# A nanobody against a HIT family protein, residue by residue

The starting design was a 125-residue nanobody that sat against its target, a HIT family protein, mainly through the binding loops CDR2 and CDR3.

Target sequence: MVSESIFYSFKKFYENEFFFALRDGYPVTPLHTLIVPQRHIISYFELNPVEHQNLFPFLERQKNKILSEDPSVTAFNIGINDGPDAGRSVHHLHIHLIPRRPGDIENPQGGVRGVIPSKQKYTKKDLKK

Starting nanobody: QVQLQESGGGLVQAGGSLRLSCTTSGFTSSISLLSWFRQAPGEEREFVGAILVAFGLMDYADSVKGRFTISRDNAKNTFYLQMNSLKTEDTAVYYCAASTSVLGDIDKAEDYDYWGQGTQVTVSS

Computed backbone of the complex, before any changes:
């Protein structure tokens, strides 16, 4: 009986010694990608130094692959739901790489602030903080 | 009370199509994994395909890849198996299964705690 991360069971379209890539099946936008360490760790803060060193090149390769597949992509949101209260549903670290395109929402300003929907757009009141 | 209810089984000629449905209800925890298994007489349950609900990640047994497709209708709490290009070896009782765990293997029946009663699919030549 092996209690392994469920992510290992699904199709990886790219992997190396440190990470593998999955397409999110309910993408926020087309080509939404999950980057997952080979080691079954839960939190971003559990990455070891070698994994940290290799994360950026892996992310950059996936970014470039997305741009090659879809030239309409002009931006990315990159994020981690690090903990159940941040919305993590699978307890294996996964980094979301979410491609963005002109007009995919009307008012994108604020970006990742939208994890609290009422706070995505800020006002003069918010700026005084 | 947790309940999974399959429907849509029946008799079909080889080369034909069927769509199975599984309606889920009564879960107090979020369902993590939904899958289809099948069992022919005298054999163990065989994995057909699964979906990791939160991410829409899907995988299938090699014997059905390209012929069978999983889908969901969240508004109806319904999980589907579209079976195309059916073969006589697809004859089996088909079961819907669910897990609330994000650990284990998608193709291991023992990793699923919740099961439907099954629906018969018979493929004639």
């Amino acid at each position: 009986m092996v209690s392994e991360s469920i992510f290992y069971s699904f199709k990886k379209f790219y992997e190396n010694e440190f990470f593998f890539a999955l397409r999110d099946g309910y993408p926020v936008t087309p080509l939404h990608t999950l980057i997952v360490p080979q080691r079954h760790i839960i939190s971003y803060f559990e990455l070891n130094p070698v994994e940290h060193q290799n994360l950026f090149p892996f992310l950059e390769r996936q970014k470039n692959k997305i741009l090659s597949e879809d030239p309409s992509v002009t931006a990315f949101n990159i994020g981690i739901n690090d903990g159940p209260d941040a919305g993590r549903s699978v307890h294996h670290l996964h980094i979301h790489l979410i491609p963005r395109r002109p007009g995919d929402i009307e008012n994108p300003q604020g970006g990742v602030r939208g994890v609290i929907p009422s706070k995505q757009k800020y006002t003069k009141k918010d700026l005084k903080k | 009370q947790v309940q999974l209810q399959e429907s849509g089984g029946g008799l079909v000629q080889a080369g034909g199509s069927l769509r199975l449905s599984c309606t889920t209800s009564g879960f107090t925890s979020s369902i993590s994994l939904l899958s289809w298994f099948r069992q022919a007489p005298g054999e163990e349950r065989e994995f057909v395909g699964a979906i990791l609900v939160a991410f829409g990640l899907m995988d299938y047994a090699d014997s059905v890849k390209g012929r069978f497709t999983i889908s969901r209708d969240n508004a109806k709490n319904t999980f589907y198996l579209q079976m195309n290009s059916l073969k006589t070896e697809d004859t089996a009782v088909y079961y819907c299964a669910a897990s609330t765990s994000v650990l284990g293997d998608i193709d291991k029946a023992e990793d699923y705690d919740y099961w439907g009663q099954g629906t018969q699919v018979t493929v004639s030549s």

Numbering runs sequentially along each chain and follows no antibody scheme. The binder's Leu33, Leu52, Leu57 and Ile106 gathered around a hydrophobic patch formed by target Ile6, Phe7 and Phe10. Binder Phe55 lay among target Phe7, Leu34, Val90 and His94, while the CDR3 backbone hydrogen-bonded to that of target Glu4 and Ile6.

All structures and binding outcomes here were computed, with no measurements behind them. Each variant was made from the working design, the best nanobody so far, and compared with it.

## CDR2 and CDR3 against the target

The replacement V53W changed a CDR2 valine that only grazed target Tyr26. Judged against the working design, the variant's predicted hold was looser. It could not be placed reliably on the target, so the contacts offered no explanation, although tryptophan may have been too bulky here.

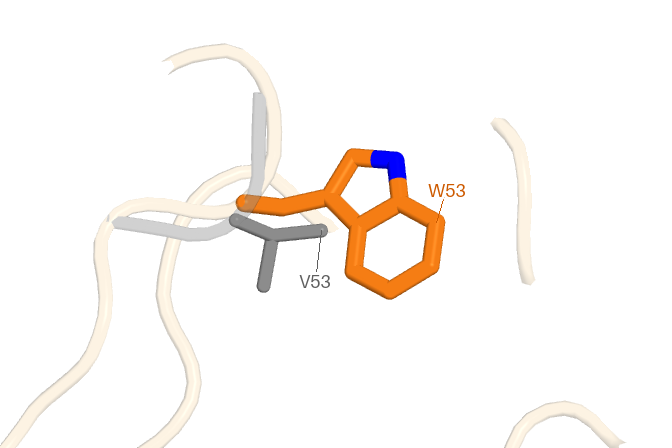
Close-up of V53W, with the old side chain gray and the new one orange; target residues, blue in these close-ups, are too distant to be drawn here. Only one of the repeated predictions is pictured each time, with dashes for its possible hydrogen bonds; the text goes by what most predictions agree on, which may be fewer bonds.

V102I lengthened a CDR3 valine that shared a backbone hydrogen bond with target Ile6 and rested against target Val90 and His91. The variant showed reduced binding in the prediction. No dependable structure of the complex emerged; perhaps the site had little room for extra hydrocarbon.

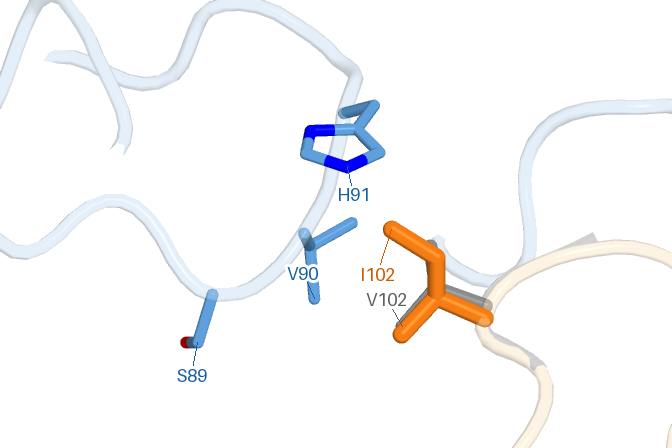
V102I beside target Ser89, Val90 and His91.

L57Y replaced a CDR2 leucine nestled against target Phe7, Phe10 and Leu22. It yielded a binder expected to grip far less firmly than the working design. Its position on the target was uncertain, but a rigid ring tipped with a hydroxyl plausibly fitted this hydrophobic space poorly.

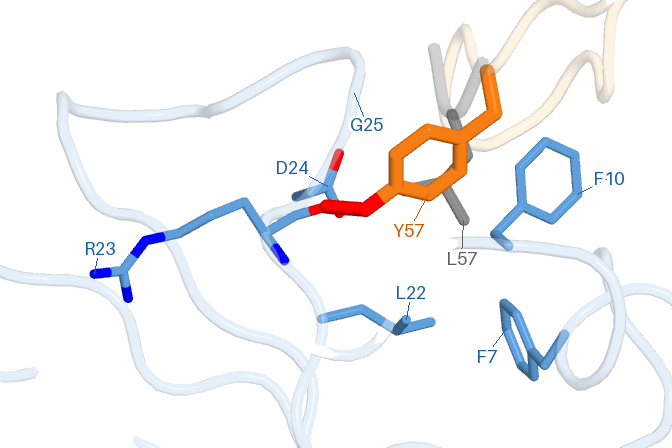
L57Y with target Phe7, Phe10 and Leu22 through Gly25.

## CDR3 between the target's N-terminus and His91

L103F and G104Q came together. Binder Leu103 had leaned on target Ser3, and binder Gly104 had shared a backbone hydrogen bond with target Glu4. The variant's computed hold was far looser. No trustworthy arrangement was found, and although larger side chains may have crowded the loop, neither replacement could be blamed alone.

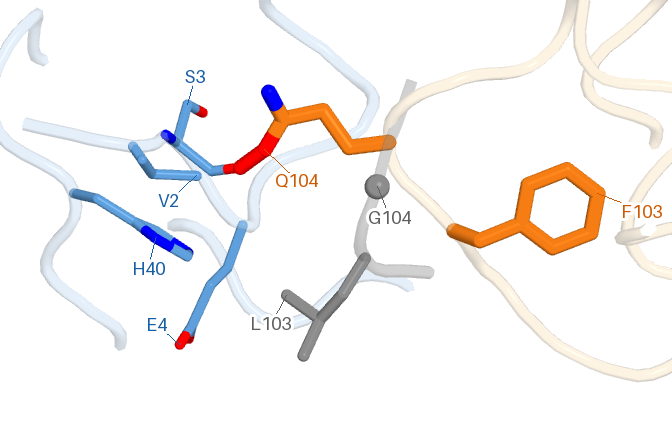
L103F and G104Q with target Val2, Ser3, Glu4 and His40.

L103R changed only the leucine lying against target Ser3. The variant showed reduced predicted binding. The arginine merely brushed target Glu4, suggesting that the leucine's packing had been given up without a salt bridge in return.

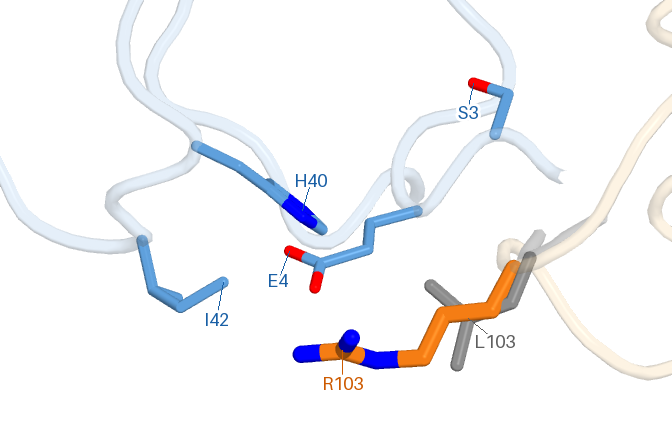
L103R near target Ser3, Glu4, His40 and Ile42.

V102D put a carboxylate in place of the valine that touched target Ile6, Val90 and His91. It yielded a binder predicted to grip far more firmly, which became the working design. Asp102 kept the backbone bond and the packing, and added hydrogen bonds to both the backbone and side chain of target His91. These probably explained the gain, since neither valine nor isoleucine has a side chain that can form them. Elsewhere, binder Asp59 lost its contact with target Phe10.

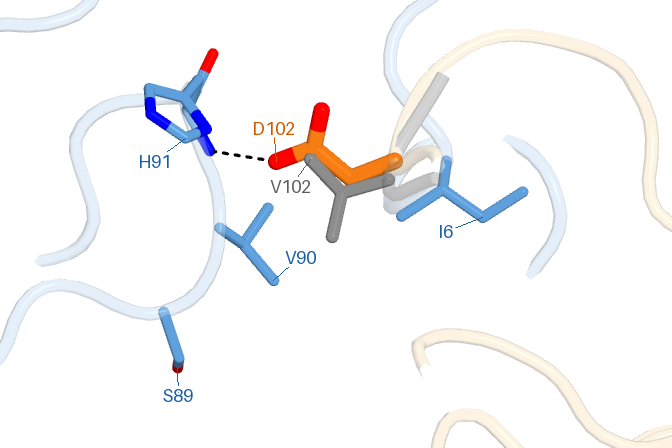
V102D with target Ile6, Ser89, Val90 and His91.

## Around the target's Ser89 loop and Glu4

S32K in CDR1 and D111I in CDR3 together replaced residues with no lasting target contact. Judged against the working design, the modelled hold was firmer, and both were carried forward. Lys32 hydrogen-bonded to the backbone of target Ser89, Ile111 lightly touched target Ile6, and binder Asp102 now also pressed against that isoleucine. Any of these might have helped, and this variant could not separate them.

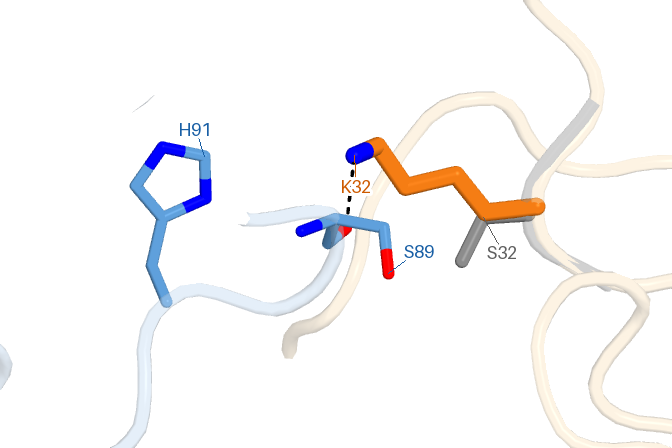
S32K beside target Ser89 and His91.

A54S added a hydroxyl to a CDR2 alanine that skimmed target Tyr26 and Ser89. The variant showed essentially unchanged predicted binding and was not kept. Serine made the same faint contacts, its hydroxyl apparently finding no useful partner.

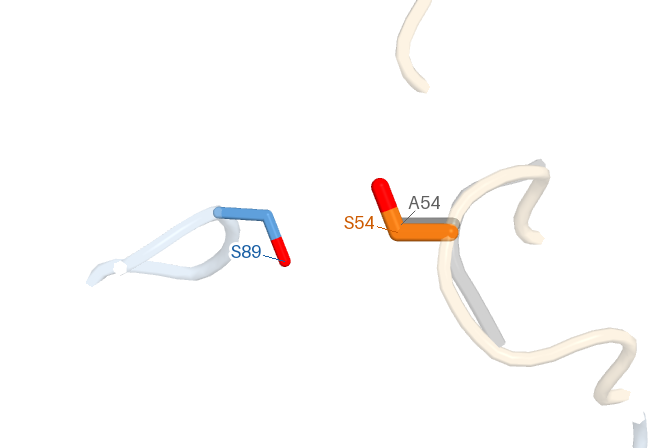
A54S next to target Ser89.

D59N and D102G each removed a carboxylate. Binder Asp59, in CDR2, had an on-and-off contact with target Phe10, while binder Asp102 engaged target Ile6, Val90 and His91. The pair yielded a binder expected to grip less firmly. Asn59 lay against target Phe10 and hydrogen-bonded to the backbone of target Ser9, but Gly102 only grazed target Glu4 and Ile6, and binder Ile106 lost a backbone hydrogen bond to target Ser9. Losing the bonds to target His91 was a plausible cause, though the replacements were not tested separately.

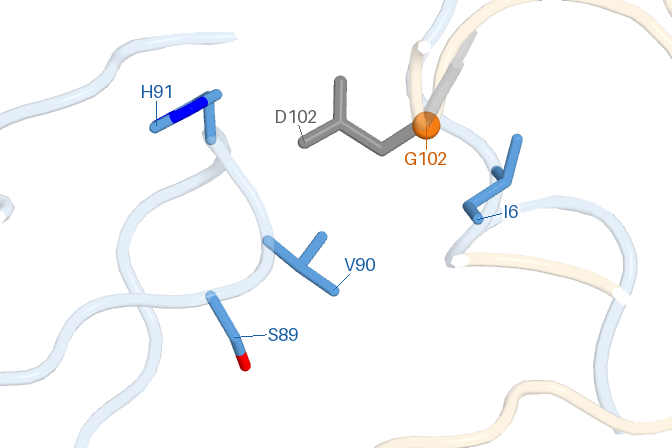
D102G with target Ile6, Ser89, Val90 and His91.

D105S replaced a CDR3 aspartate lying close to another negative residue, target Glu4. The variant's predicted hold was firmer, and it became the working design. Ser105 made only glancing contact with target Ser9, so the benefit probably came from relieving charge repulsion. A replacement can help without adding a bond.

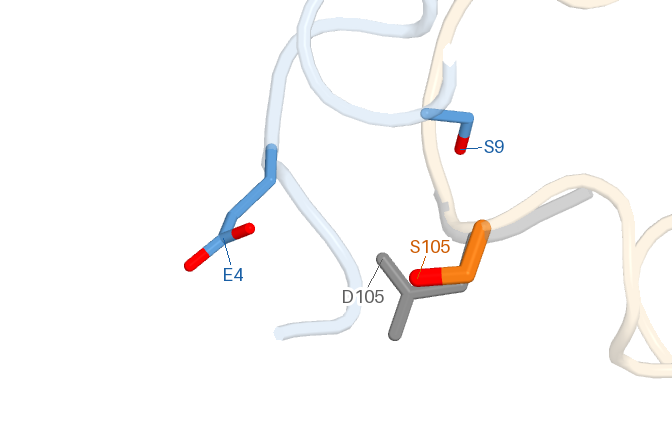
D105S with target Glu4 and Ser9.

## The hydrophobic surface around target Phe7

L57A shortened the CDR2 leucine, which at this stage rested on target Phe7 and Phe10. The variant showed greatly reduced binding in the calculation. Alanine reached only Phe10, and a new contact between binder Phe55 and target Asp24 evidently did not compensate. Together with L57Y, this suggested a space suited to a medium-sized hydrophobic side chain.

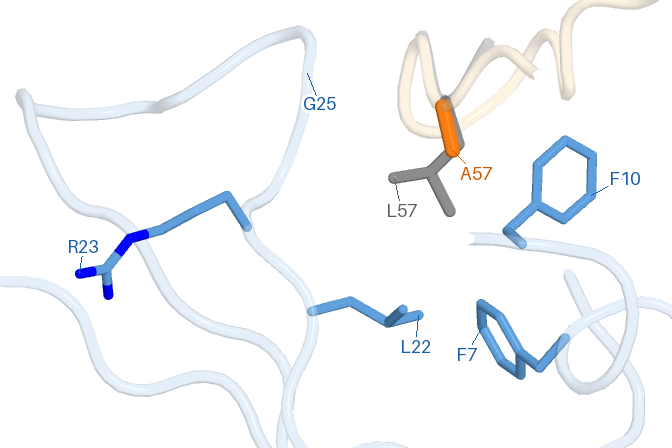
L57A with target Phe7, Phe10, Leu22, Arg23 and Gly25.

I106T altered a CDR3 isoleucine that lay across target Ile6, Ser9 and Phe10, its backbone hydrogen-bonded to that serine. The resulting binder was predicted to grip about as firmly, and the working design stayed as it was. Threonine preserved these contacts, probably because it branches at the same carbon as isoleucine, and binder Asp59 again met target Phe10.

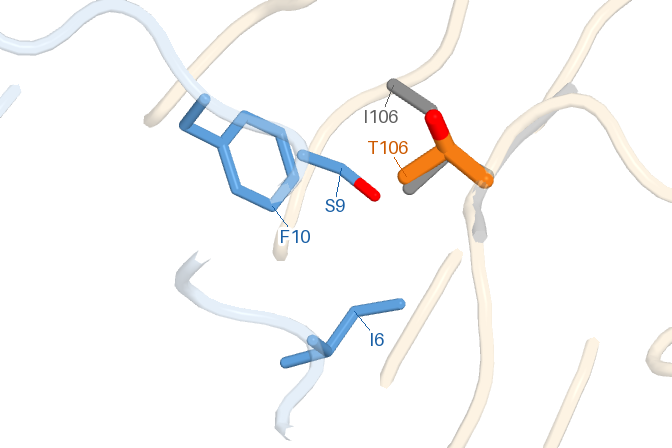
I106T against target Ile6, Ser9 and Phe10.

L33I exchanged a CDR1 leucine touching target Ile6 for its isomer. The computed hold was neither appreciably firmer nor looser, and leucine was retained. Isoleucine covered the same target residue, so the exact branching seemed unimportant here.

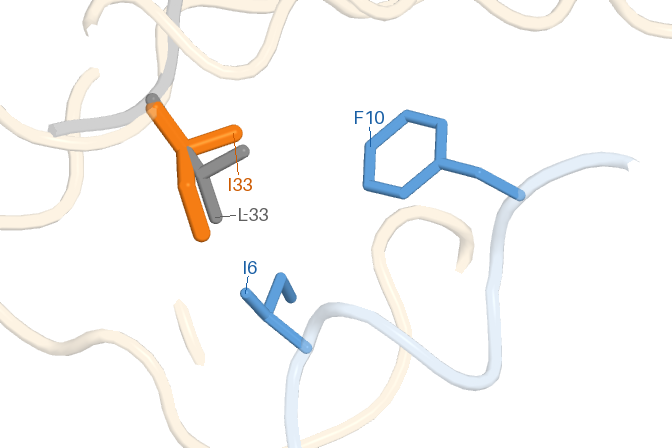
L33I with target Ile6 and Phe10.

F55W enlarged the CDR2 residue seated among target Phe7, Leu34, Val90 and His94, whose backbone hydrogen-bonded to that of target Gly25 and Tyr26. The variant showed sharply reduced predicted binding. Tryptophan kept all those interactions and also reached target His96, so the contacts did not explain the loss. The larger ring may have strained an already filled pocket, since touching more residues need not mean fitting better.

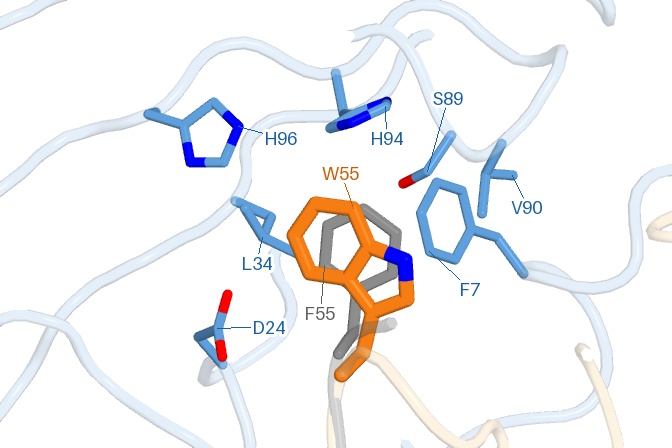
F55W among target Phe7, Leu34, Val90, His94 and His96.

## Backbone contacts at CDR3 and CDR1

G104H was paired with I106N. The glycine had bonded to the backbone of target Glu4, and the isoleucine had covered target Ile6, Ser9 and Phe10. Together they yielded a binder modelled as gripping less firmly. His104 only skimmed target Glu4, Ser5 and Ile6, while Asn106 kept just its packing and backbone bond with target Ser9. Binder Asp59 regained target Phe10. The lost bond to Glu4, the lost hydrophobic packing, or both could have been responsible.

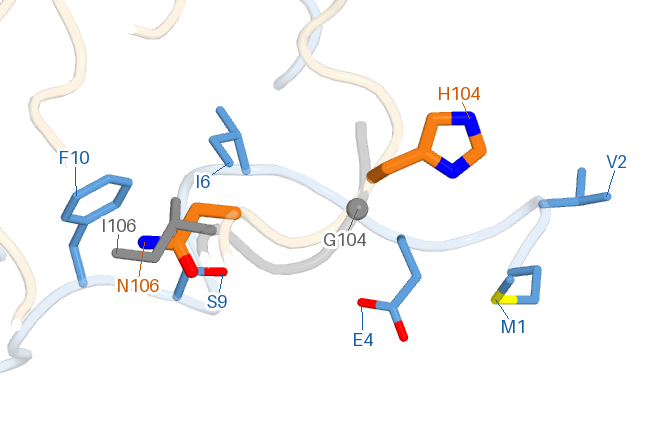
G104H and I106N with target Glu4, Ile6, Ser9 and Phe10.

K32A trimmed the CDR1 lysine that hydrogen-bonded to the backbone of target Ser89. Judged against the working design, the predicted hold was about the same, and lysine stayed. Alanine made no persistent target contact, so that bond seemed to be worth little. This hinted that D111I had mattered more in the earlier pair, although it was never tried alone.

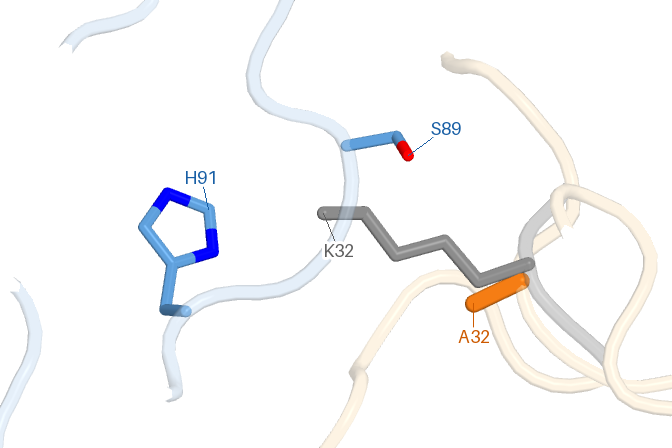
K32A near target Ser89 and His91.

G104D gave a side chain to the CDR3 glycine whose backbone paired with target Glu4. The variant showed much weaker computed binding. That hydrogen bond disappeared, leaving faint contacts with target Ser3 through Ile6 and with Ser9, although binder Asp59 touched target Phe10 again. Every variant that replaced this glycine fared worse, suggesting that it let the backbones approach closely. A negative charge near target Glu4 may have added to the cost.

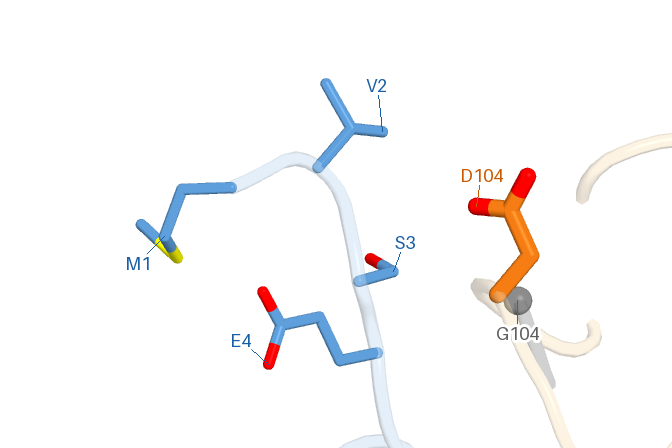
G104D beside target Met1, Val2, Ser3 and Glu4.

## The whole interface

The best design overall carried S32K, V102D, D105S and D111I, and was predicted to bind far better than the start.

Final nanobody: QVQLQESGGGLVQAGGSLRLSCTTSGFTSSIKLLSWFRQAPGEEREFVGAILVAFGLMDYADSVKGRFTISRDNAKNTFYLQMNSLKTEDTAVYYCAASTSDLGSIDKAEIYDYWGQGTQVTVSS

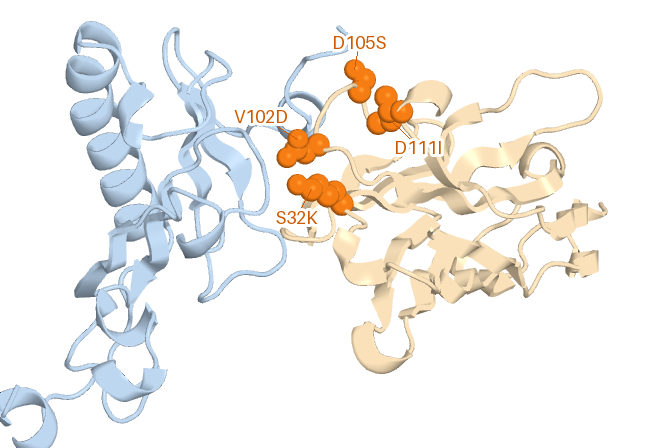
The whole final complex, with the target pale blue, the binder pale orange and the side chains that differ from the start as orange spheres.

The predictions favored a closely fitted hydrophobic center, with phenylalanine at binder position 55 and leucine at 57. Binder Leu52, never varied, shared that surface. Positions 33 and 106 were more forgiving, accepting isoleucine and threonine respectively. In CDR3, the predictions favored aspartate at 102 to hydrogen-bond with target His91, leucine at 103 against target Ser3, glycine at 104 for backbone pairing, and a small neutral serine at 105 near target Glu4. Binder Lys32 and Ile111 were favored as a pair, though the lysine appeared dispensable.

The same predictions argued against larger aromatic side chains at binder positions 53, 55 and 57, against cutting Leu57 back to alanine, against adding a side chain at 104, and against negative charge beside target Glu4.